Interviewer: The target is a eukaryotic L-dopachrome isomerase: MPYVEIKTNVQVQDHKQFIKELSSYSADALNKPMTYICVSLQDNLTMLFNDTDDPAYIANVTSIGLDTETIKKLSKEFSEFLEKELKVPNDRGYIFFHDPGRANVAWKGNTFG

The starting binder is a nanobody, numbered sequentially along its chain: QVQLVESGGGLVQAGDSLRLSCAASGLTFSDYFMGWFRQAPGREREFVASIGPYGFTHYGTDSVKGRFAISRDNAKNTMYLQMNSLKPEDTAVYYCAARNIYSESEEYDYWGQGTQVTVSS

Computed backbone of the complex, before any changes:
């Protein structure tokens, strides 16, 4: 059930290509089938980081079963992906990881718990 | 026709290293999760490691964690398993497997014939 959301003040040139690449990258990184991957992009936002409107991002990575060791590995990998794809240095964005628990995610009218 | 061909198996002593290779043909390698599985006599086949198109790795049991390292070379359509500090319990037939990243199933679709690894004490 992974959901990966990117918010940025950068203007992304090809939205469809970006979300397709984010989707396949997230499936690999989270080790989940593509059928469960949901991604979204909000670009061209008004955003300050360290009191400047230079390129920046916020990323939210939500997936059931994230543990501390996996998150440490993903932190490096998602930072590199975003720096490559958005041209934003990795000190100008936060990546938030959420494990909501199986009981707190609904799909097809049921929880995963 | 998809073909997965394993190589690099053999007979070694405990503490030795081996590197297995899996050469893939007949598929677009960059669209596939690649995996290693092993089966010892009288036991069920077990997951060893996998690596996705972007290079993310996953390992099965704690017993292989830290001793085995999976990698892939997309330019050569080849996956590798570096096995260090081998133990007699690592003795098994090692299988290469492939699963399309766009598949709705988590099951692997293509399998090699396997390569024997035997670790003597």
């Amino acid at each position: 059930m992974p959901y990966v959301e990117i918010k940025t003040n950068v203007q992304v040139q090809d939205h469809k290509q970006f979300i397709k690449e984010l989707s396949s990258y997230s499936a690999d990184a989270l080790n989940k089938p593509m059928t469960y991957i949901c991604v979204s992009l909000q670009d061209n936002l008004t955003m300050l980081f360290n009191d400047t409107d230079d390129p920046a991002y916020i990323a939210n990575v939500t997936s059931i079963g994230l543990d501390t060791e996996t998150i440490k590995k993903l932190s490096k990998e998602f930072s590199e992906f975003l720096e490559k794809e958005l041209k934003v240095p990795n000190d100008r964005g936060y990546i938030f990881f959420h494990d909501p628990g199986r009981a707190n995610v609904a799909w097809k009218g049921n929880t995963f718990g | 026709q998809v073909q997965l061909v394993e190589s690099g198996g053999g007979l070694v002593q405990a503490g030795d290293s081996l590197r297995l290779s899996c050469a893939a043909s007949g598929l677009t390698f960059s669209d596939y999760f690649m995996g290693w599985f092993r089966q010892a006599p009288g036991r069920e086949r077990e997951f060893v490691a996998s690596i996705g198109p972007y290079g993310f790795t996953h390992y099965g049991t704690d017993s292989v964690k830290g001793r085995f390292a999976i990698s892939r070379d997309n330019a050569k359509n080849t996956m590798y398993l570096q096995m260090n500090s081998l133990k007699p319990e690592d003795t098994a037939v090692y299988y290469c497997a492939a699963r399309n990243i766009y598949s709705e199933s988590e099951e692997y679709d293509y399998w090699g014939q396997g390569t024997q690894v035997t670790v003597s004490s």

Where do they meet?

Designer: On a mostly helical target surface around Ser24, Tyr25, Asp28 and Met34, with Asn31 in a loop and Lys73 and Glu77 nearby. The binder mainly uses CDR2 and CDR3. Every structure and binding effect here is a computational prediction, not a measurement.

Interviewer: Do the CDR2 swaps Tyr54Trp and Gly55Ser strengthen binding?

Designer: Tyr54 hydrogen-bonds to target Ser24 and Asp28 and lies against Tyr25; Gly55 grazes Asp28. Yes, stronger binding is predicted, making this the running best. Trp54 keeps both bonds and reaches target Phe81. Its larger ring may help, though Ser55 could contribute.

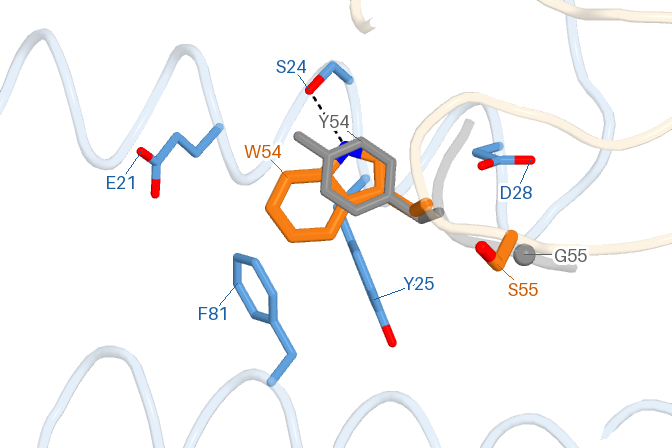
Tyr54Trp and Gly55Ser near target Ser24, Tyr25, Asp28 and Phe81, with old side chains gray, new ones orange and target residues blue. Each close-up shows one of several predicted models, with close polar atoms joined by dashes; the description keeps to bonds found in a majority of the models.

Interviewer: Would Phe33Ile, Phe56Met, Ile101Arg and Asp109Ser hurt how it sticks?

Designer: Phe33, in CDR1, rests on target Asp28, and Phe56 on Tyr25, Asp28, Ala29 and Glu77. In CDR3, Ile101 brushes target Ser24 and Met34, while Asp109 has no lasting contact. No, they should help greatly, and all four carry forward. Arg101 hydrogen-bonds to Ser24 and pairs backbones with Met34, Met56 keeps the old contacts, and binder Arg99 bonds to target Asn31. Those bonds may outweigh Trp54 leaving target Phe81, but no swap is isolated.

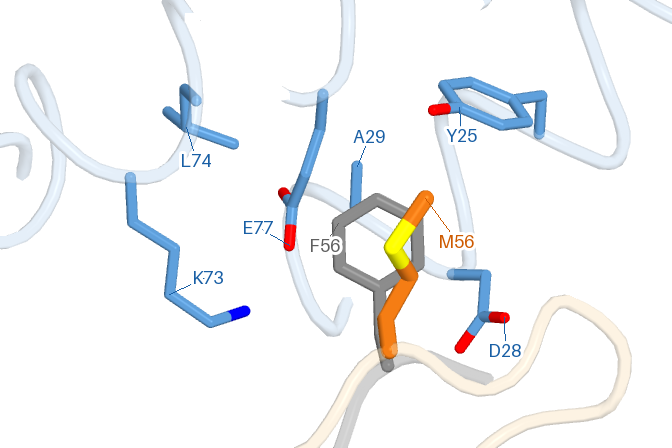
Phe56Met beside target Tyr25, Asp28, Ala29 and Glu77.

Interviewer: Any penalty from Trp54Ile, Ser55Met, Tyr102Trp and Ser103Tyr?

Designer: Trp54 sits on target Ser24, Tyr25 and Asp28, and Tyr102 on Met34; the serines make only glancing contact. Yes, a large predicted penalty. Isoleucine has no side-chain donor, and binder positions 54 and 101 each lose a hydrogen bond to Ser24, a plausible cause.

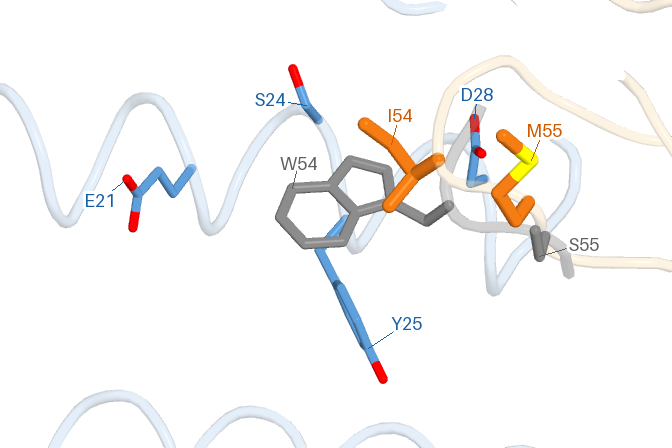
Trp54Ile and Ser55Met near target Ser24, Tyr25 and Asp28.

Interviewer: Does Pro53Ile bring stronger binding than the running best?

Designer: Pro53, in CDR2, skims target Asp28. No, predicted binding weakens. Backbone bonds to Asp28 appear, but binder Arg101 loses its bonds to the backbones of target Ser24 and Met34. Proline's rigid ring may hold the loop in a shape that suits both CDRs.

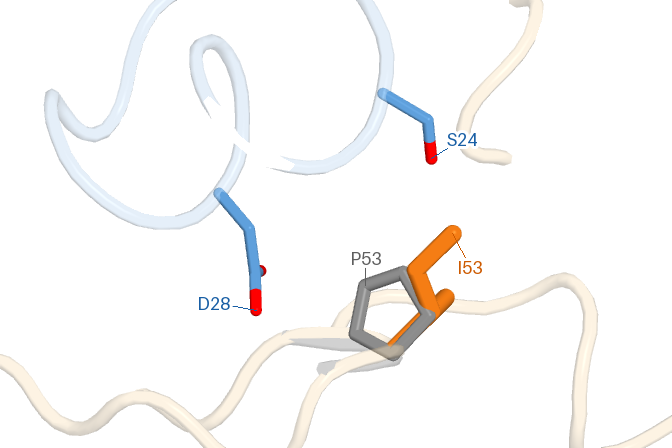
Pro53Ile near target Ser24 and Asp28.

Interviewer: Would Gly52Lys, Trp54Tyr, Met56Lys and Tyr102Met hurt?

Designer: Gly52's backbone bonds to target Asp28, Trp54 and Met56 cover Tyr25 and Asp28, and Tyr102 meets Met34. Yes, they're predicted to hurt badly. No reliable pose emerges, so I can only suspect that the long, charged lysines fit poorly.

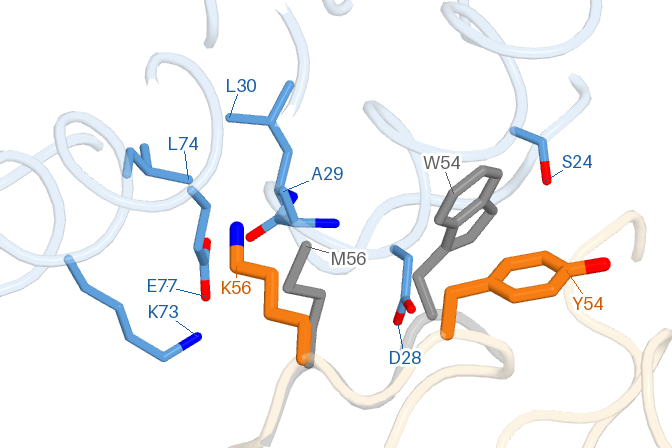
Trp54Tyr and Met56Lys laid onto the earlier design's pose, near target Ser24, Asp28, Ala29 and Glu77.

Interviewer: Any penalty from His58Phe?

Designer: His58, in CDR2, has no persistent contact in the running best. None; it's a predicted bonus, and this becomes the running best. Phe58 settles against target Asn31, probably because a flat, nonpolar ring can cover that residue without needing hydrogen-bond partners.

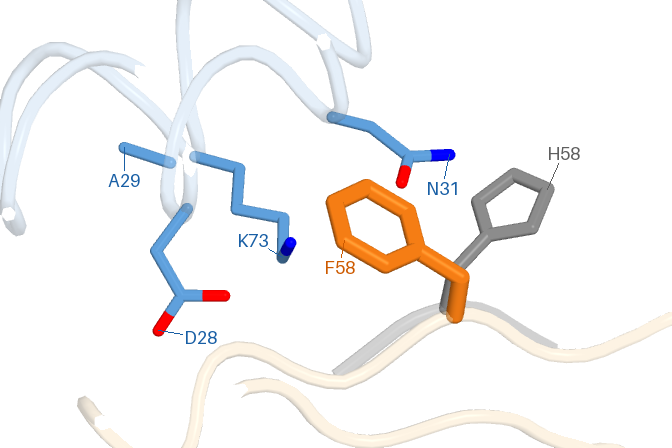
His58Phe near target Asp28, Ala29, Asn31 and Lys73.

Interviewer: Do Gly52Ala and Phe58Ala strengthen binding?

Designer: Gly52 lies just within reach of target Asp28, and Phe58 leans on Asn31. No, predicted binding weakens sharply, with no dependable pose. Losing the ring, crowding position 52, or both could be responsible.

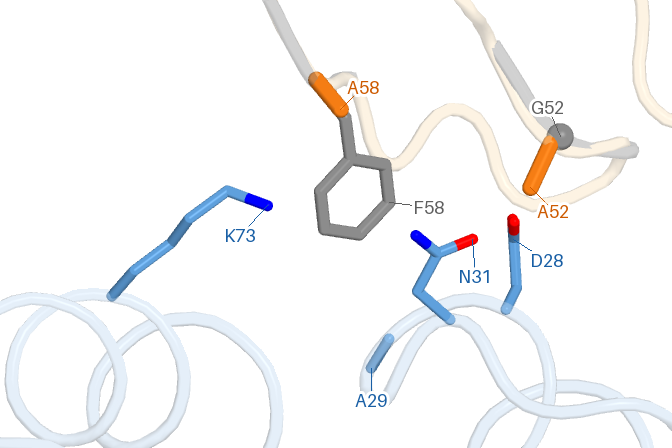
Phe58Ala and Gly52Ala laid onto the earlier design's pose, near target Asp28 and Asn31.

Interviewer: Would Gly52Ala, Pro53Met, Phe58Leu and Ser103Asn hurt?

Designer: Gly52 and Pro53 graze target Asp28, Phe58 covers Asn31, and Ser103 brushes Pro33 and Thr35. Yes, severely, the predictions say. Ala52 presses on Asp28, while Leu58 hardly reaches Asn31. CDR2 may fit less well, even though binder Arg101 gains a salt bridge to Asp28.

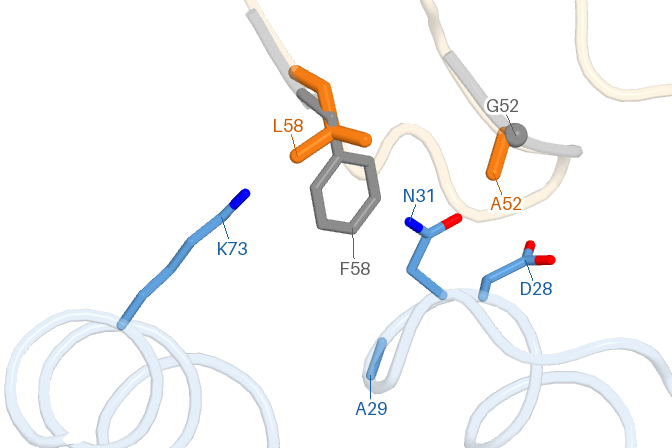
Phe58Leu and Gly52Ala near target Asp28, Ala29 and Asn31.

Interviewer: Any penalty from Gly52Thr and Phe58His?

Designer: Again, the glycine skims target Asp28 and the ring rests on Asn31. Yes, a heavy computed penalty. Thr52 hydrogen-bonds to Asp28, but His58 leaves Asn31. Undoing the earlier gain likely explains part of it, and position 52 may have little room for a side chain.

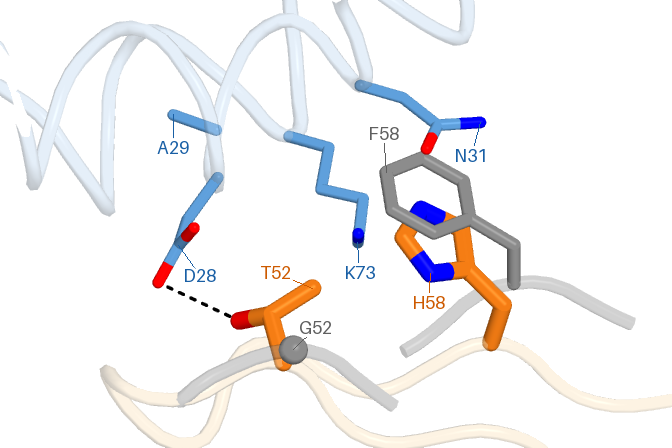
Phe58His and Gly52Thr near target Asp28, Asn31 and Lys73.

Interviewer: Do Ser55Lys, Phe58Tyr, Arg101Gln and Glu106Tyr improve binding?

Designer: Arg101 holds target Ser24 and Met34, and Phe58 touches Asn31. Ser55 grazes target Asp28, and Glu106 grazes Asn31 and Pro33. No, modelled binding is far weaker. Gln101 drops one Ser24 bond, but Tyr58 bonds to the target backbone and Tyr106 lies on Pro33, so the contacts don't readily explain it.

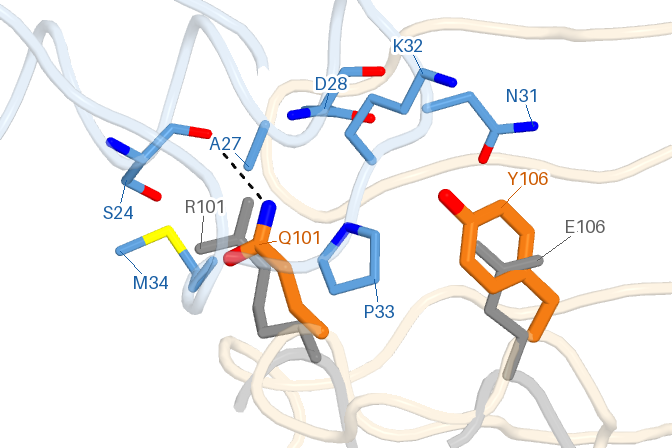
Arg101Gln and Glu106Tyr near target Ser24, Ala27, Pro33 and Met34.

Interviewer: Would Pro53Lys with Arg101Gln hurt?

Designer: Pro53 sits at the edge of target Asp28, and Arg101 spans Ser24 and Met34. Yes, it's expected to hurt a lot. Gln101 keeps the Ser24 bonds but loses the backbone pairing with Met34. That pairing also vanished with Pro53Ile, so removing proline may contribute.

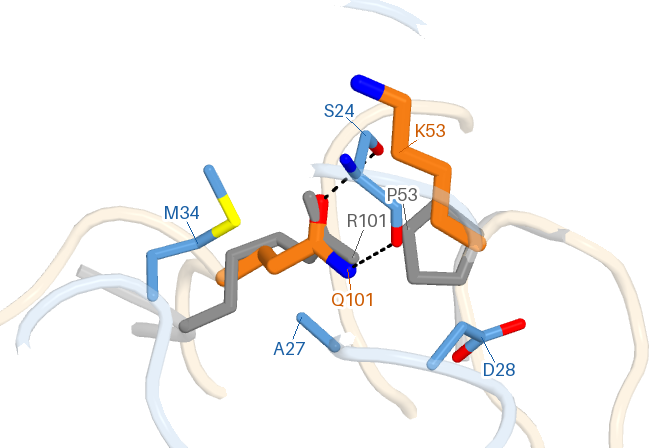
Arg101Gln and Pro53Lys near target Ser24, Asp28 and Met34.

Interviewer: Any penalty from Glu104Gln?

Designer: Glu104, in CDR3, rests against target Thr35. None predicted, and no bonus either, so the running best stands. Gln104 touches both Thr35 and Tyr36, suggesting that the negative charge is dispensable.

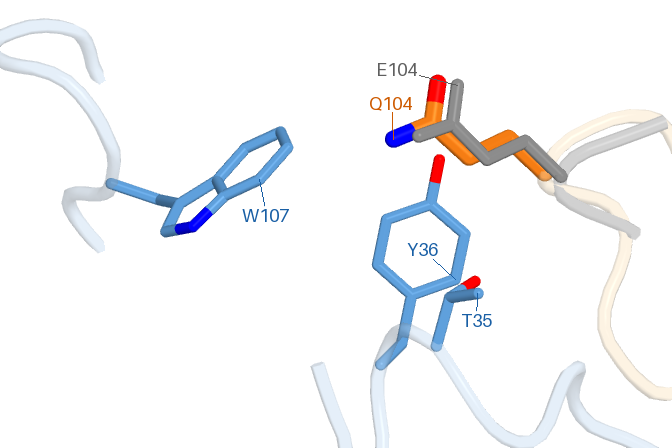
Glu104Gln beside target Thr35 and Tyr36.

Interviewer: Does Ser55Asn bring stronger binding?

Designer: Ser55 only brushes target Asp28. No; predicted binding roughly matches the running best, which keeps serine. Asn55 is just as peripheral, so either small polar residue seems acceptable.

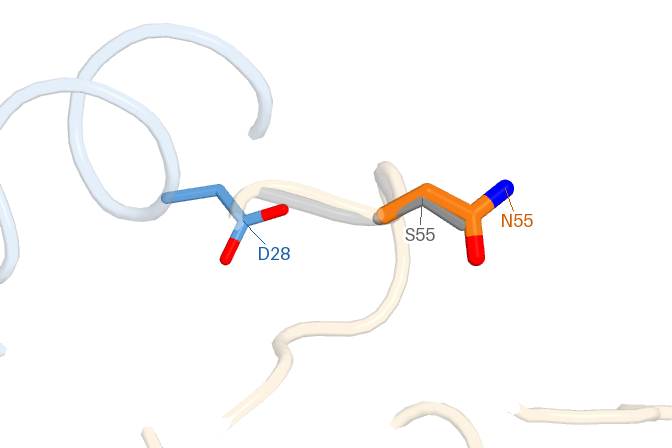
Ser55Asn beside target Asp28.

Interviewer: Would Met56Val and Arg101Gln hurt?

Designer: Met56 stretches across target Tyr25, Asp28, Ala29 and Glu77, while Arg101 grips Ser24 and Met34. Yes, a steep drop is predicted. Shorter Val56 misses Tyr25 and Glu77. Gln101 keeps the hydrogen bonds, so lost reach at 56 or lost positive charge near Asp28 may be the cause.

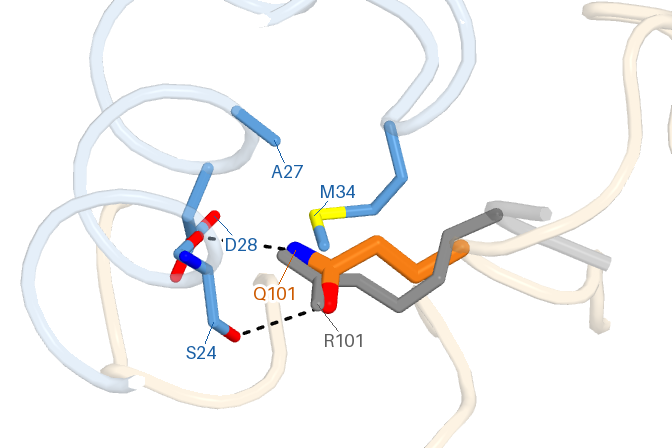
Arg101Gln near target Ser24, Ala27, Asp28 and Met34.

Interviewer: Any penalty from Glu104Asp?

Designer: Glu104's partner is target Thr35. No computed penalty or bonus, and glutamate stays. Asp104 trades Thr35 for Tyr36, so exact length apparently matters little here.

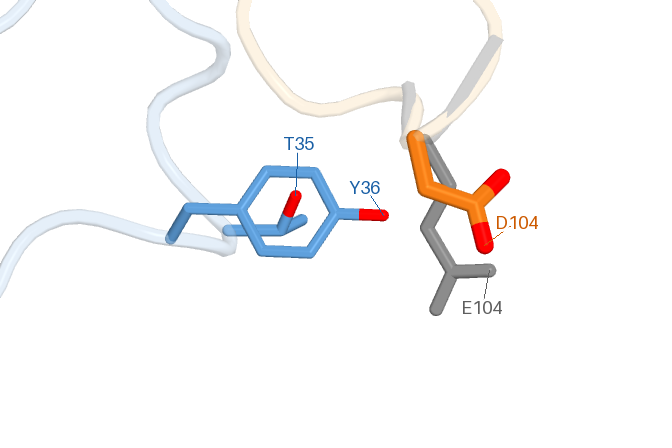
Glu104Asp beside target Thr35 and Tyr36.

Interviewer: Do Pro53Asn, Ser55Thr, Thr57Ser and Arg101Glu strengthen binding?

Designer: Pro53 and Ser55 skim target Asp28, Thr57's backbone bonds to Lys73, and Arg101 holds Ser24 and Met34. No, predicted binding falls a long way, and no credible pose remains. Glu101 might repel Asp28, although the other swaps could share the blame.

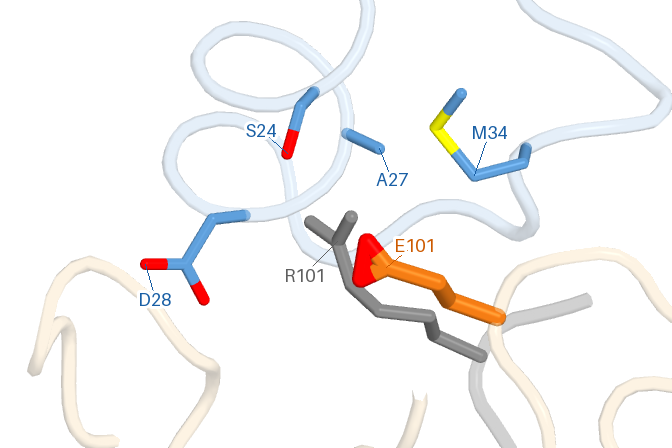
Arg101Glu near target Ser24, Ala27, Asp28 and Met34.

Interviewer: Which design comes out best overall?

Designer: The His58Phe mutant, which also carries Phe33Ile, Tyr54Trp, Gly55Ser, Phe56Met, Ile101Arg and Asp109Ser. It has a confidently modelled interface and far stronger predicted binding than the start.

Its sequence is: QVQLVESGGGLVQAGDSLRLSCAASGLTFSDYIMGWFRQAPGREREFVASIGPWSMTFYGTDSVKGRFAISRDNAKNTMYLQMNSLKPEDTAVYYCAARNRYSESEEYSYWGQGTQVTVSS

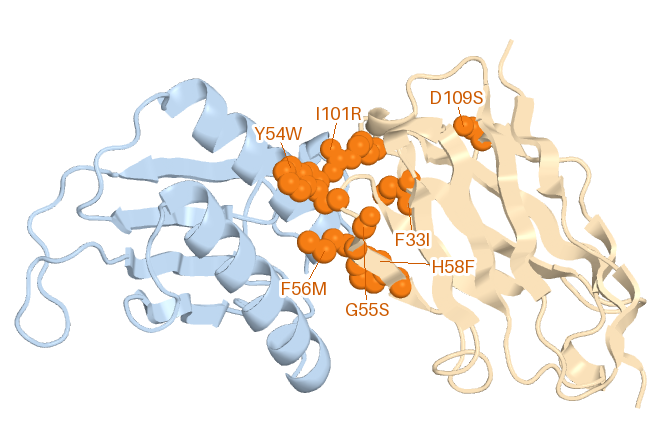
The whole final complex, with the target pale blue, the binder pale orange and side chains that differ from the start as orange spheres.

Interviewer: So what does this target want from a binder?

Designer: In CDR2, the predictions favor a large aromatic hydrogen-bond donor at 54, facing target Ser24, Tyr25 and Asp28. They favor a long, nonpolar side chain at 56 that reaches Tyr25 and Glu77, and phenylalanine at 58 against Asn31. Binder Thr57 adds a backbone bond to target Lys73.

In CDR3, they favor arginine at 101, linking target Ser24 and Met34, supported by binder Arg99 on Asn31 and Tyr102 on Met34. Binder positions 55 and 104 tolerate conservative polar swaps.

They argue against replacing binder Gly52, Pro53 or Arg101, or shrinking the side chains at 54, 56 and 58, though only the proline and the choice of ring at 58 are tested alone. Extra bonds to target Asp28 are a poor guide, since several mutants gain them and are still predicted to bind more weakly.